User: The target is the predicted bacterial RNA-binding protein YcfA, of the HicA-like mRNA interferase family: MPKLPVVSGAEVVRALERLGFVIVRQRGSHLVMRRGSAGCVVPNHRELKVGTLVGVLKQAGVSIEAFLEALHA

The starting antibody Fv, numbered sequentially along each chain: VH: EVQLVESGGGLVQPGGSLRLSCEASEITINKHFMNWVRQAPGKGLEWVSIILEGGTIYYADSVKGRFTISRDNSKNTMYLQMNSLRAEDTAVYYCARGYYSFGLEFWGQGTLVTVSS VL: QSVLTQPPSVSAAPGQKVTISCSGSSSNFEYRGVSWYQQLPGTAPKLLIYDDNKRPSGIPDRFSGSKSGTSATLGITGLQTGDEADYYCGTRGLFSGSGVFGGGTKLTVL

This is the structural model for those sequences.
């Protein structure tokens, strides 16, 4: 597993939007995002714990490599 | 240096159509968040449409169903097709490139669209 | 507009400091950066601040931005007569992805 960067919820949202996800709903401090049948829930944290980021990407069906490309693009 | 140049504005009657162009230089438009923003005479800025880096498109409610944003990557040009034009569409239309959510760093000079009988 | 609210005008003397406020919803401001634009008469808007508090290259540090809760603020110090312009805040809507601008603030330098 590649080493994951320290990122905020906003940075995760931005990367997922670059990959074609859209925000469809807010549940408290969390954003629900979708791309067709794929989806995820992104928490509003200034710094996501590694386990949280991994869970979001798994839920979204996004590889770590695709996420890193979208994040740094 | 980065330049965005709008063209295609002019006088058109209500119900008419116009196509605006935004030609970019020094940047590749399909790798950025590209926007149309308009400003009616004496009024504030109003966002019209965006095409995201991944190709997702959004429109302001006031133009949905009448306006279509598109791009031609081979010409490095973005377009706004405006149909069923109304008097309230009269404005200077800017194209603008955004980074990071909505920071519109580069703006064209604008092209005037006047919708009048 | 229901999303971003700015005062219609502010004024201050040359050399003074002024702040311009922008009120928005907490949900937008939690996830979306606020940007600020200067529009001199007869010209296209110019980006002053992005992502709440960052200056693009070429913007002097007498322009500053901050955001807290439902409020964002543009600060301008060392006011010059050339700063007389309209100032807009902007953000991207949380849902729909739409852009949104405040109604604008006219700065008069007296």
């Amino acid at each position: 597993m590649p080493k994951l960067p320290v990122v905020s919820g906003a940075e995760v949202v931005r990367a997922l939007e670059r990959l074609g996800f859209v925000i469809v709903r807010q549940r408290g401090s969390h954003l629900v995002m979708r791309r067709g049948s794929a989806g995820c829930v992104v928490p509003n944290h200034r710094e996501l714990k590694v386990g949280t980021l991994v869970g979001v990407l798994k839920q979204a069906g996004v590889s770590i490599e695709a996420f890193l490309e979208a994040l740094h693009a | 240096e980065v330049q965005l140049v709008e063209s295609g504005g002019g006088l058109v009657q209500p119900g008419g159509s116009l196509r605006l162009s935004c030609e970019a230089s020094e940047i590749t438009i399909n790798k950025h968040f590209m926007n149309w923003v308009r400003q009616a005479p004496g009024k504030g800025l109003e966002w019209v449409s965006i095409i995201l880096e991944g190709g997702t498109i959004y429109y302001a409610d006031s133009v949905k169903g009448r306006f279509t944003i598109s791009r031609d990557n081979s010409k490095n040009t973005m377009y706004l097709q405006m149909n069923s034009l109304r008097a309230e569409d009269t404005a200077v239309y800017y194209c603008a490139r955004g980074y990071y959510s909505f920071g519109l760093e580069f703006w064209g000079q604008g092209t005037l669209v006047t919708v009048s009988s | 507009q229901s999303v971003l609210t700015q005062p219609p005008s502010v004024s201050a003397a040359p050399g003074q400091k002024v702040t311009i406020s922008c009120s928005g919803s907490s949900s937008n401001f939690e996830y979306r950066g606020v940007s600020w634009y200067q529009q001199l008469p007869g010209t296209a808007p110019k980006l002053l601040i992005y992502d709440d508090n960052k200056r693009p290259s070429g913007i002097p540090d007498r322009f500053s931005g901050s955001k807290s809760g439902t409020s964002a603020t543009l600060g301008i110090t060392g006011l010059q007569t050339g700063d007389e312009a309209d100032y807009y805040c902007g953000t991207r809507g949380l849902f729909s992805g739409s852009g949104v601008f405040g109604g604008g603030t006219k700065l008069t330098v007296l």

Model: All structures and outcomes here come from computation, and none from experiment.

User: What does heavy E53D/light D51Y do, in CDR-H2 and CDR-L2?

Model: The start has no reliable pose, so the old contacts are unknown. The mutant is predicted to bind more weakly. It too lacks a dependable pose, leaving the drop unexplained.

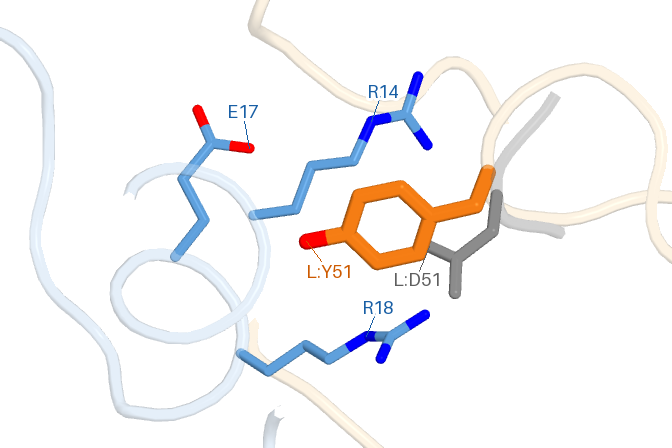
Light D51Y near target Arg14, Glu17 and Arg18, with the old binder overlaid on the new pose; old side chains are gray, new ones orange and target residues blue. In every panel, a dashed line is a polar contact in that particular model; the text goes by what most predictions agree on, which may be fewer bonds.

User: And light Y31W/R32F/F95H, in CDR-L1 and CDR-L3?

Model: Again the old contacts are unknown. These mutations are expected to hurt, and no trustworthy pose shows why. The start remains the incumbent.

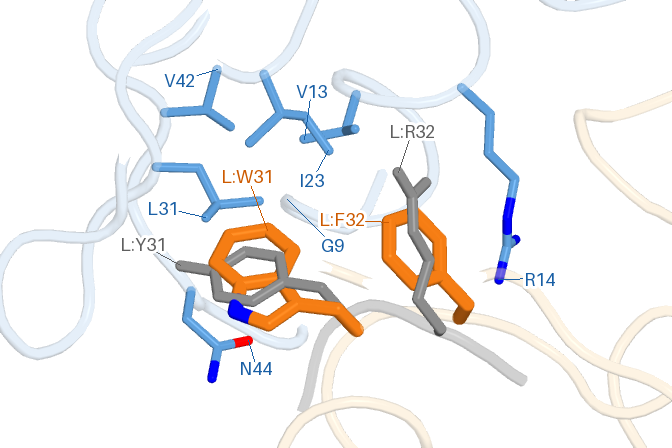
Light Y31W/R32F near target Val13, Arg14, Ile23 and Leu31.

User: What about heavy F33E/F102H, in CDR-H1 and CDR-H3, with light Y31F?

Model: From the same uncertain start, this is predicted to strengthen binding and becomes the incumbent. A credible pose emerges: heavy Glu33 forms a salt bridge with target Arg18, and light Phe31 rests against target Val13, Leu31 and Asn44. Heavy His102 makes no lasting contact. Charge pairing and hydrophobic packing plausibly contribute, though their shares are unknown.

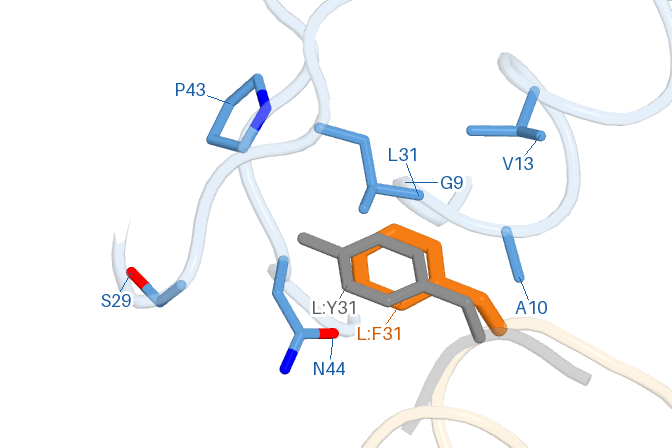
Light Y31F among target Val13, Leu31 and Asn44.

User: Light Arg32 forms a salt bridge with target Glu17, while light Leu94 grazes target Ile23, Gln26 and Leu31. How does light R32E/L94F fare?

Model: It is expected to be a much weaker binder, with no reliable pose. Glutamate may be repelled by Glu17, and the larger ring could crowd its neighbors.

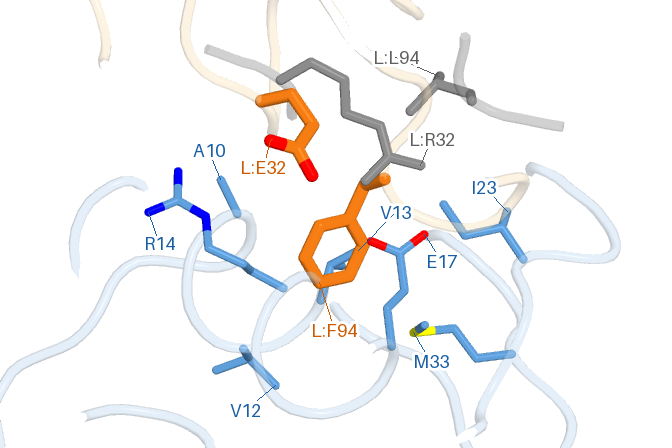
Light R32E/L94F overlaid on the earlier pose, near target Val13, Glu17 and Ile23.

User: Heavy Tyr58 brushes target Val22, and light Phe95 lies along target Ile23 through Gln26. What about heavy Y58L/light F95W?

Model: The pair is predicted to diminish binding. The pose becomes uncertain; tryptophan may be too bulky for that stretch, but the leucine could also be responsible.

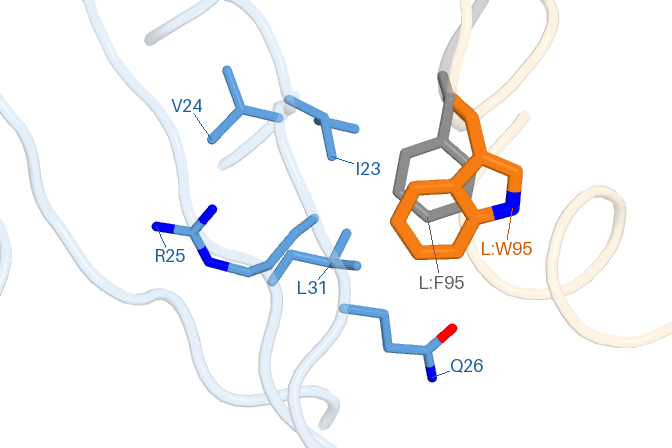
Light F95W beside target Ile23, Val24, Arg25 and Gln26.

User: Light Ser27 skims target Gln26, Phe31 sits against Val13, Leu31 and Asn44, and Arg32 pairs with Glu17. What does light S27Y/F31V/R32Y do?

Model: This mutant is predicted to bind far more weakly. No dependable pose remains. Valine probably covers less hydrophobic surface than the ring, and tyrosine cannot form the salt bridge.

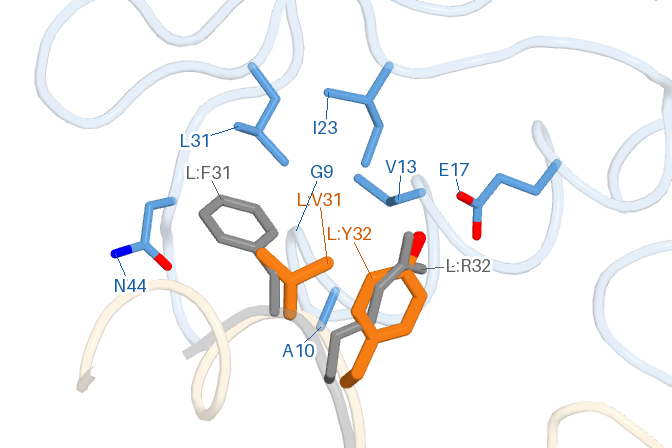
Light F31V/R32Y overlaid on the earlier pose, near target Val13, Glu17 and Leu31.

User: In CDR-H2, heavy Leu52 only grazes target Glu17, and Gly54 has no stable contact. What about heavy L52V/G54A?

Model: It is expected to help, and both mutations carry forward. Val52 keeps the faint contact, while Ala54 brushes target Arg18, Leu19 and Gly20. Such light contacts explain little; replacing glycine may steady the loop.

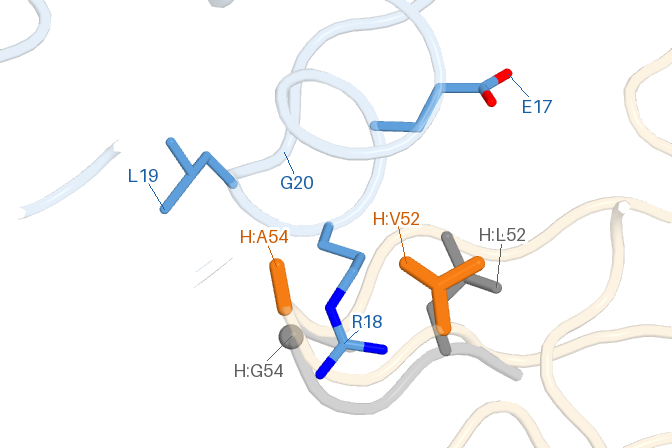
Heavy L52V/G54A beside target Glu17, Arg18, Leu19 and Gly20.

User: With Ala54 brushing those residues and Arg32 still paired with Glu17, how does heavy A54S/light R32Y compare?

Model: Binding is predicted to weaken sharply, and the pose is no longer credible. Losing the salt bridge may be costly in this setting, although the serine's effect cannot be separated out.

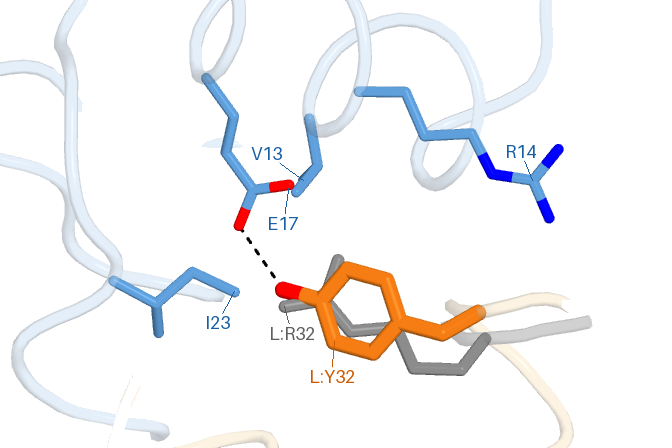
Light R32Y near target Val13, Arg14, Glu17 and Ile23.

User: Heavy Ser101 skims target Arg14, light Glu30 lies against and hydrogen-bonds to Asn44, and light Arg32 bridges to Glu17. What about heavy S101D with light E30A/R32Q?

Model: Expect a far weaker binder, without a reliable pose. Alanine cannot make the side-chain hydrogen bond, nor glutamine the salt bridge, which together may loosen CDR-L1.

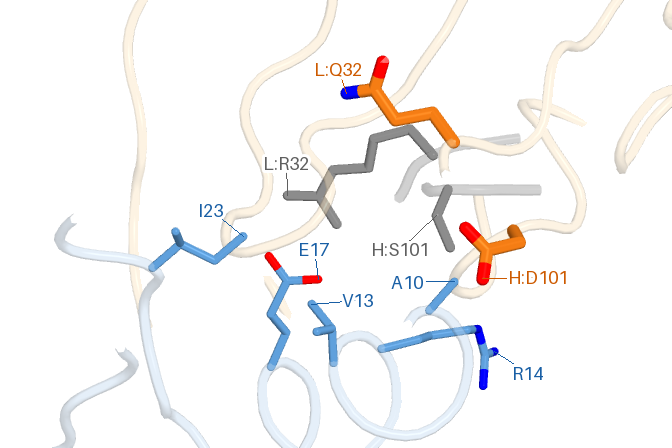
Heavy S101D and light R32Q overlaid on the earlier pose, near target Arg14 and Glu17.

User: Heavy Glu53 forms a salt bridge with target Arg18, and light Phe95 rests on Ile23, Arg25 and Gln26. What does heavy E53K/light F95Y do?

Model: It is expected to hurt. Tyr95 packs along target Ile23 to Arg25 and hydrogen-bonds to the Gln26 backbone, and heavy Glu33 gains packing against Arg18. Lys53, however, only grazes Arg18 and Ala73. Placing a positive charge beside arginine may outweigh those gains.

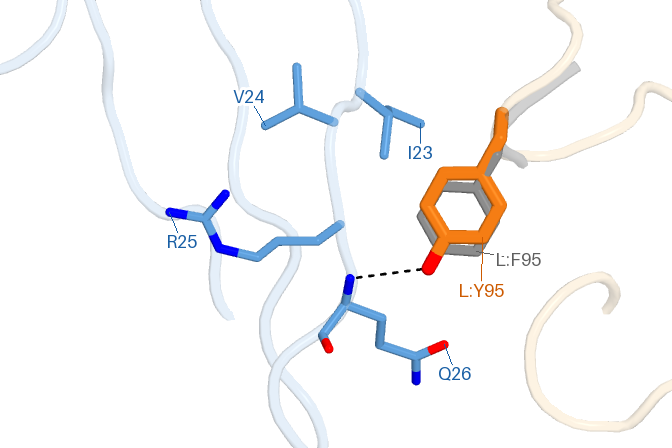
Light F95Y along target Ile23, Val24, Arg25 and Gln26.

User: What about heavy A54E/Y99R with light R92K? Ala54 lightly touches target Arg18 to Gly20, Tyr99 Arg18 and Ala73, and Arg92 Glu17.

Model: The mutant is predicted to bind more weakly. Glu54 settles against target Leu19 and Gly20, and Arg99 makes a backbone hydrogen bond with Arg18, but Lys92 lies near target Arg14. Repulsion from this arginine-rich helix is a plausible cause.

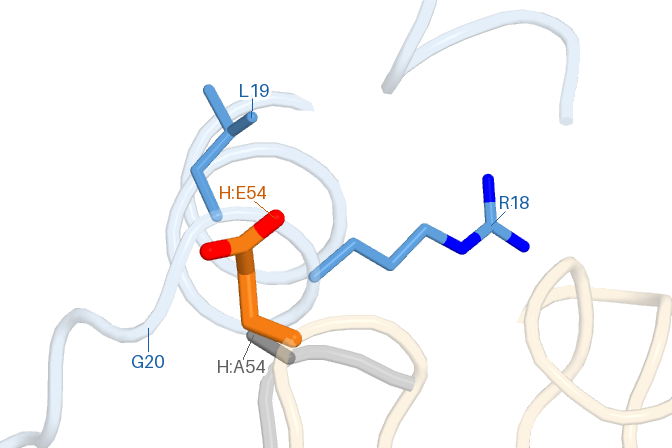
Heavy A54E beside target Arg18, Leu19 and Gly20.

User: Heavy Glu53 pairs with target Arg18, light Arg32 with Glu17, and light Gly97 has no steady partner. How does heavy E53P with light R32Y/G97P fare?

Model: It is predicted to boost binding greatly and becomes the incumbent. The pose shifts: Pro53 packs against target Arg18, Tyr32 against Ala10, and Pro97 against Glu17. Heavy Glu33 bridges both Arg14 and Arg18, and heavy Tyr99 hydrogen-bonds to Glu17, while light Glu30 loses its bond to Asn44. The prolines may stiffen the loops into a fit that suits Tyr32, which would explain the contrast with earlier R32Y mutants.

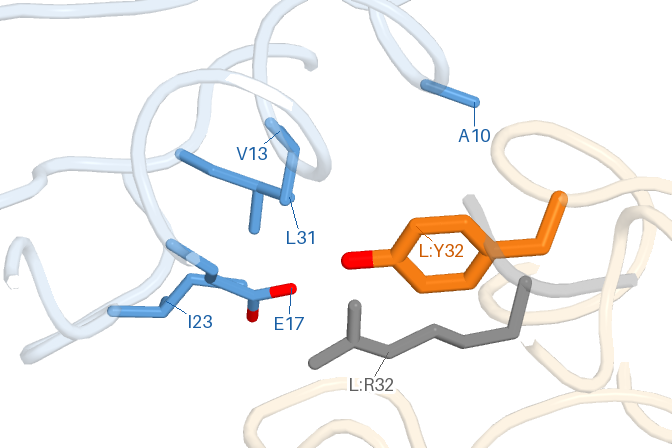
Light R32Y near target Ala10, Val13 and Glu17.

User: Heavy Tyr99 now lies on target Arg14 and bonds to Glu17. Light Phe31 nestles among Gly9, Val13, Leu31, Pro43 and Asn44, and light Asp52 pairs with Arg46. What about heavy Y99R with light F31I/D52N?

Model: These are expected to hurt badly. The pose moves, Asn52 loses contact, and heavy Glu33 loses its bridge to target Arg14. Ile31 meets Ala10, Leu31 and Asn44. Backbone hydrogen bonds link it to Arg14 and Arg99 to Arg18, but these and other new contacts apparently cannot replace the ring and salt bridges.

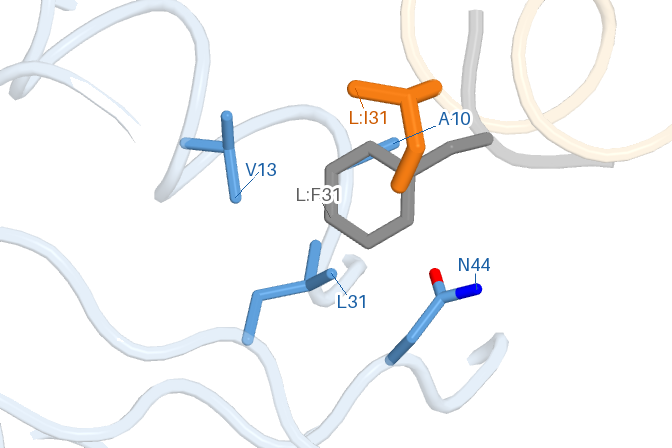
Light F31I near target Ala10, Val13, Leu31 and Asn44, with the old binder overlaid on the new pose.

User: Tyr99 has those same contacts, and light Gly93 has no lasting ones. What does heavy Y99G/light G93E do?

Model: This is expected to be a stronger binder, so it takes over as the incumbent. Gly99 only skims target Arg14, and Glu93 finds no stable partner. The contacts do not account for the gain.

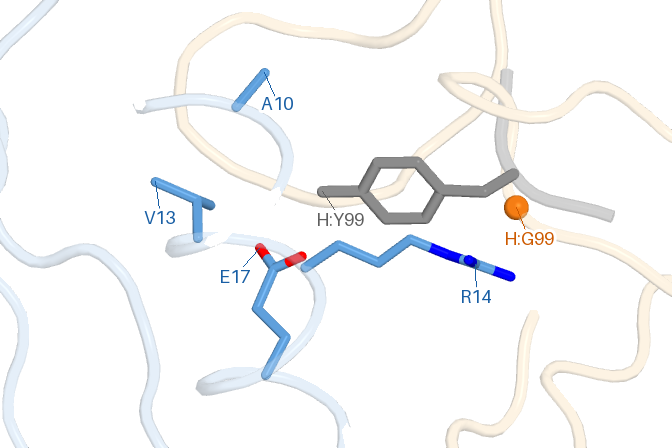
Heavy Y99G near target Arg14 and Glu17.

User: Heavy Thr56 grazes target Val22, and light Arg92 now forms a salt bridge with Glu17. And heavy T56I/light R92K?

Model: It is predicted to diminish binding substantially. In a shifted pose, Ile56 packs against target Gly20 and Arg35, while Lys92 hardly reaches Glu17. Heavy Tyr58 and light Tyr32 gain hydrogen bonds, but heavy Ala54 loses its backbone bond to Arg18, and light Tyr32 and Pro97 lose their packing. The shorter lysine or bulkier isoleucine may disturb the fit.

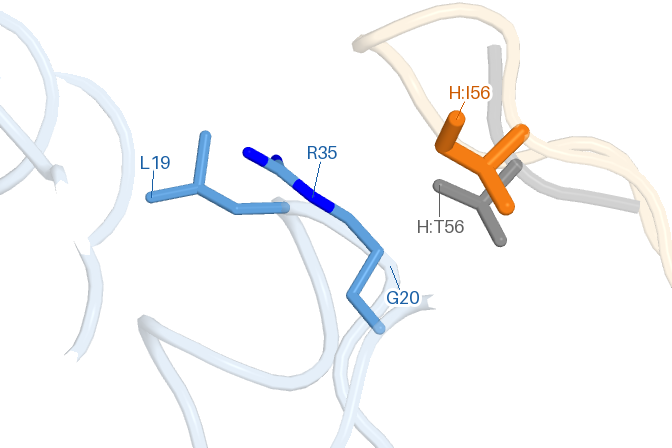
Heavy T56I near target Leu19, Gly20 and Arg35, with the old binder overlaid on the new pose.

User: Which design is best overall?

Model: It carries heavy F33E/L52V/E53P/G54A/Y99G/F102H and light Y31F/R32Y/G93E/G97P, has a confidently modelled interface, and is predicted to bind far more tightly than the start: VH: EVQLVESGGGLVQPGGSLRLSCEASEITINKHEMNWVRQAPGKGLEWVSIIVPAGTIYYADSVKGRFTISRDNSKNTMYLQMNSLRAEDTAVYYCARGGYSHGLEFWGQGTLVTVSS VL: QSVLTQPPSVSAAPGQKVTISCSGSSSNFEFYGVSWYQQLPGTAPKLLIYDDNKRPSGIPDRFSGSKSGTSATLGITGLQTGDEADYYCGTRELFSPSGVFGGGTKLTVL

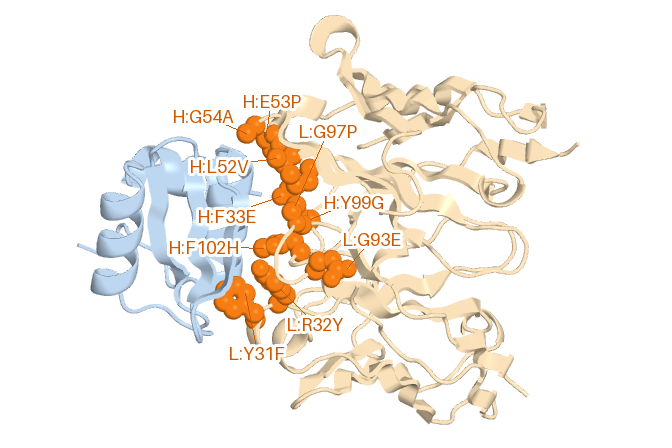
The final complex, with the target pale blue, the binder pale orange and mutated side chains as orange spheres.

User: What does this target want from a binder?

Model: The predictions favor complementary charges: heavy Glu33 for target Arg14 and Arg18, light Arg92 for Glu17, and light Asp52 for Arg46. They favor phenylalanine at light 31, over target Val13 and Leu31, and at light 95, along Ile23, Arg25 and Gln26, with light Leu94 also against Leu31.

Compact residues fit beside the helix: heavy Pro53 and Ala54 at target Arg18, and light Pro97 at Glu17. Heavy His102 packs against Glu11 and Arg14, and light Tyr32, favored only alongside the prolines, against Ala10.

The predictions argue against shrinking light Phe31, enlarging light Phe95, swapping light Arg92 for lysine, or adding positive charge at heavy 53 or 99. Since mutations always came in groups, each preference remains an inference.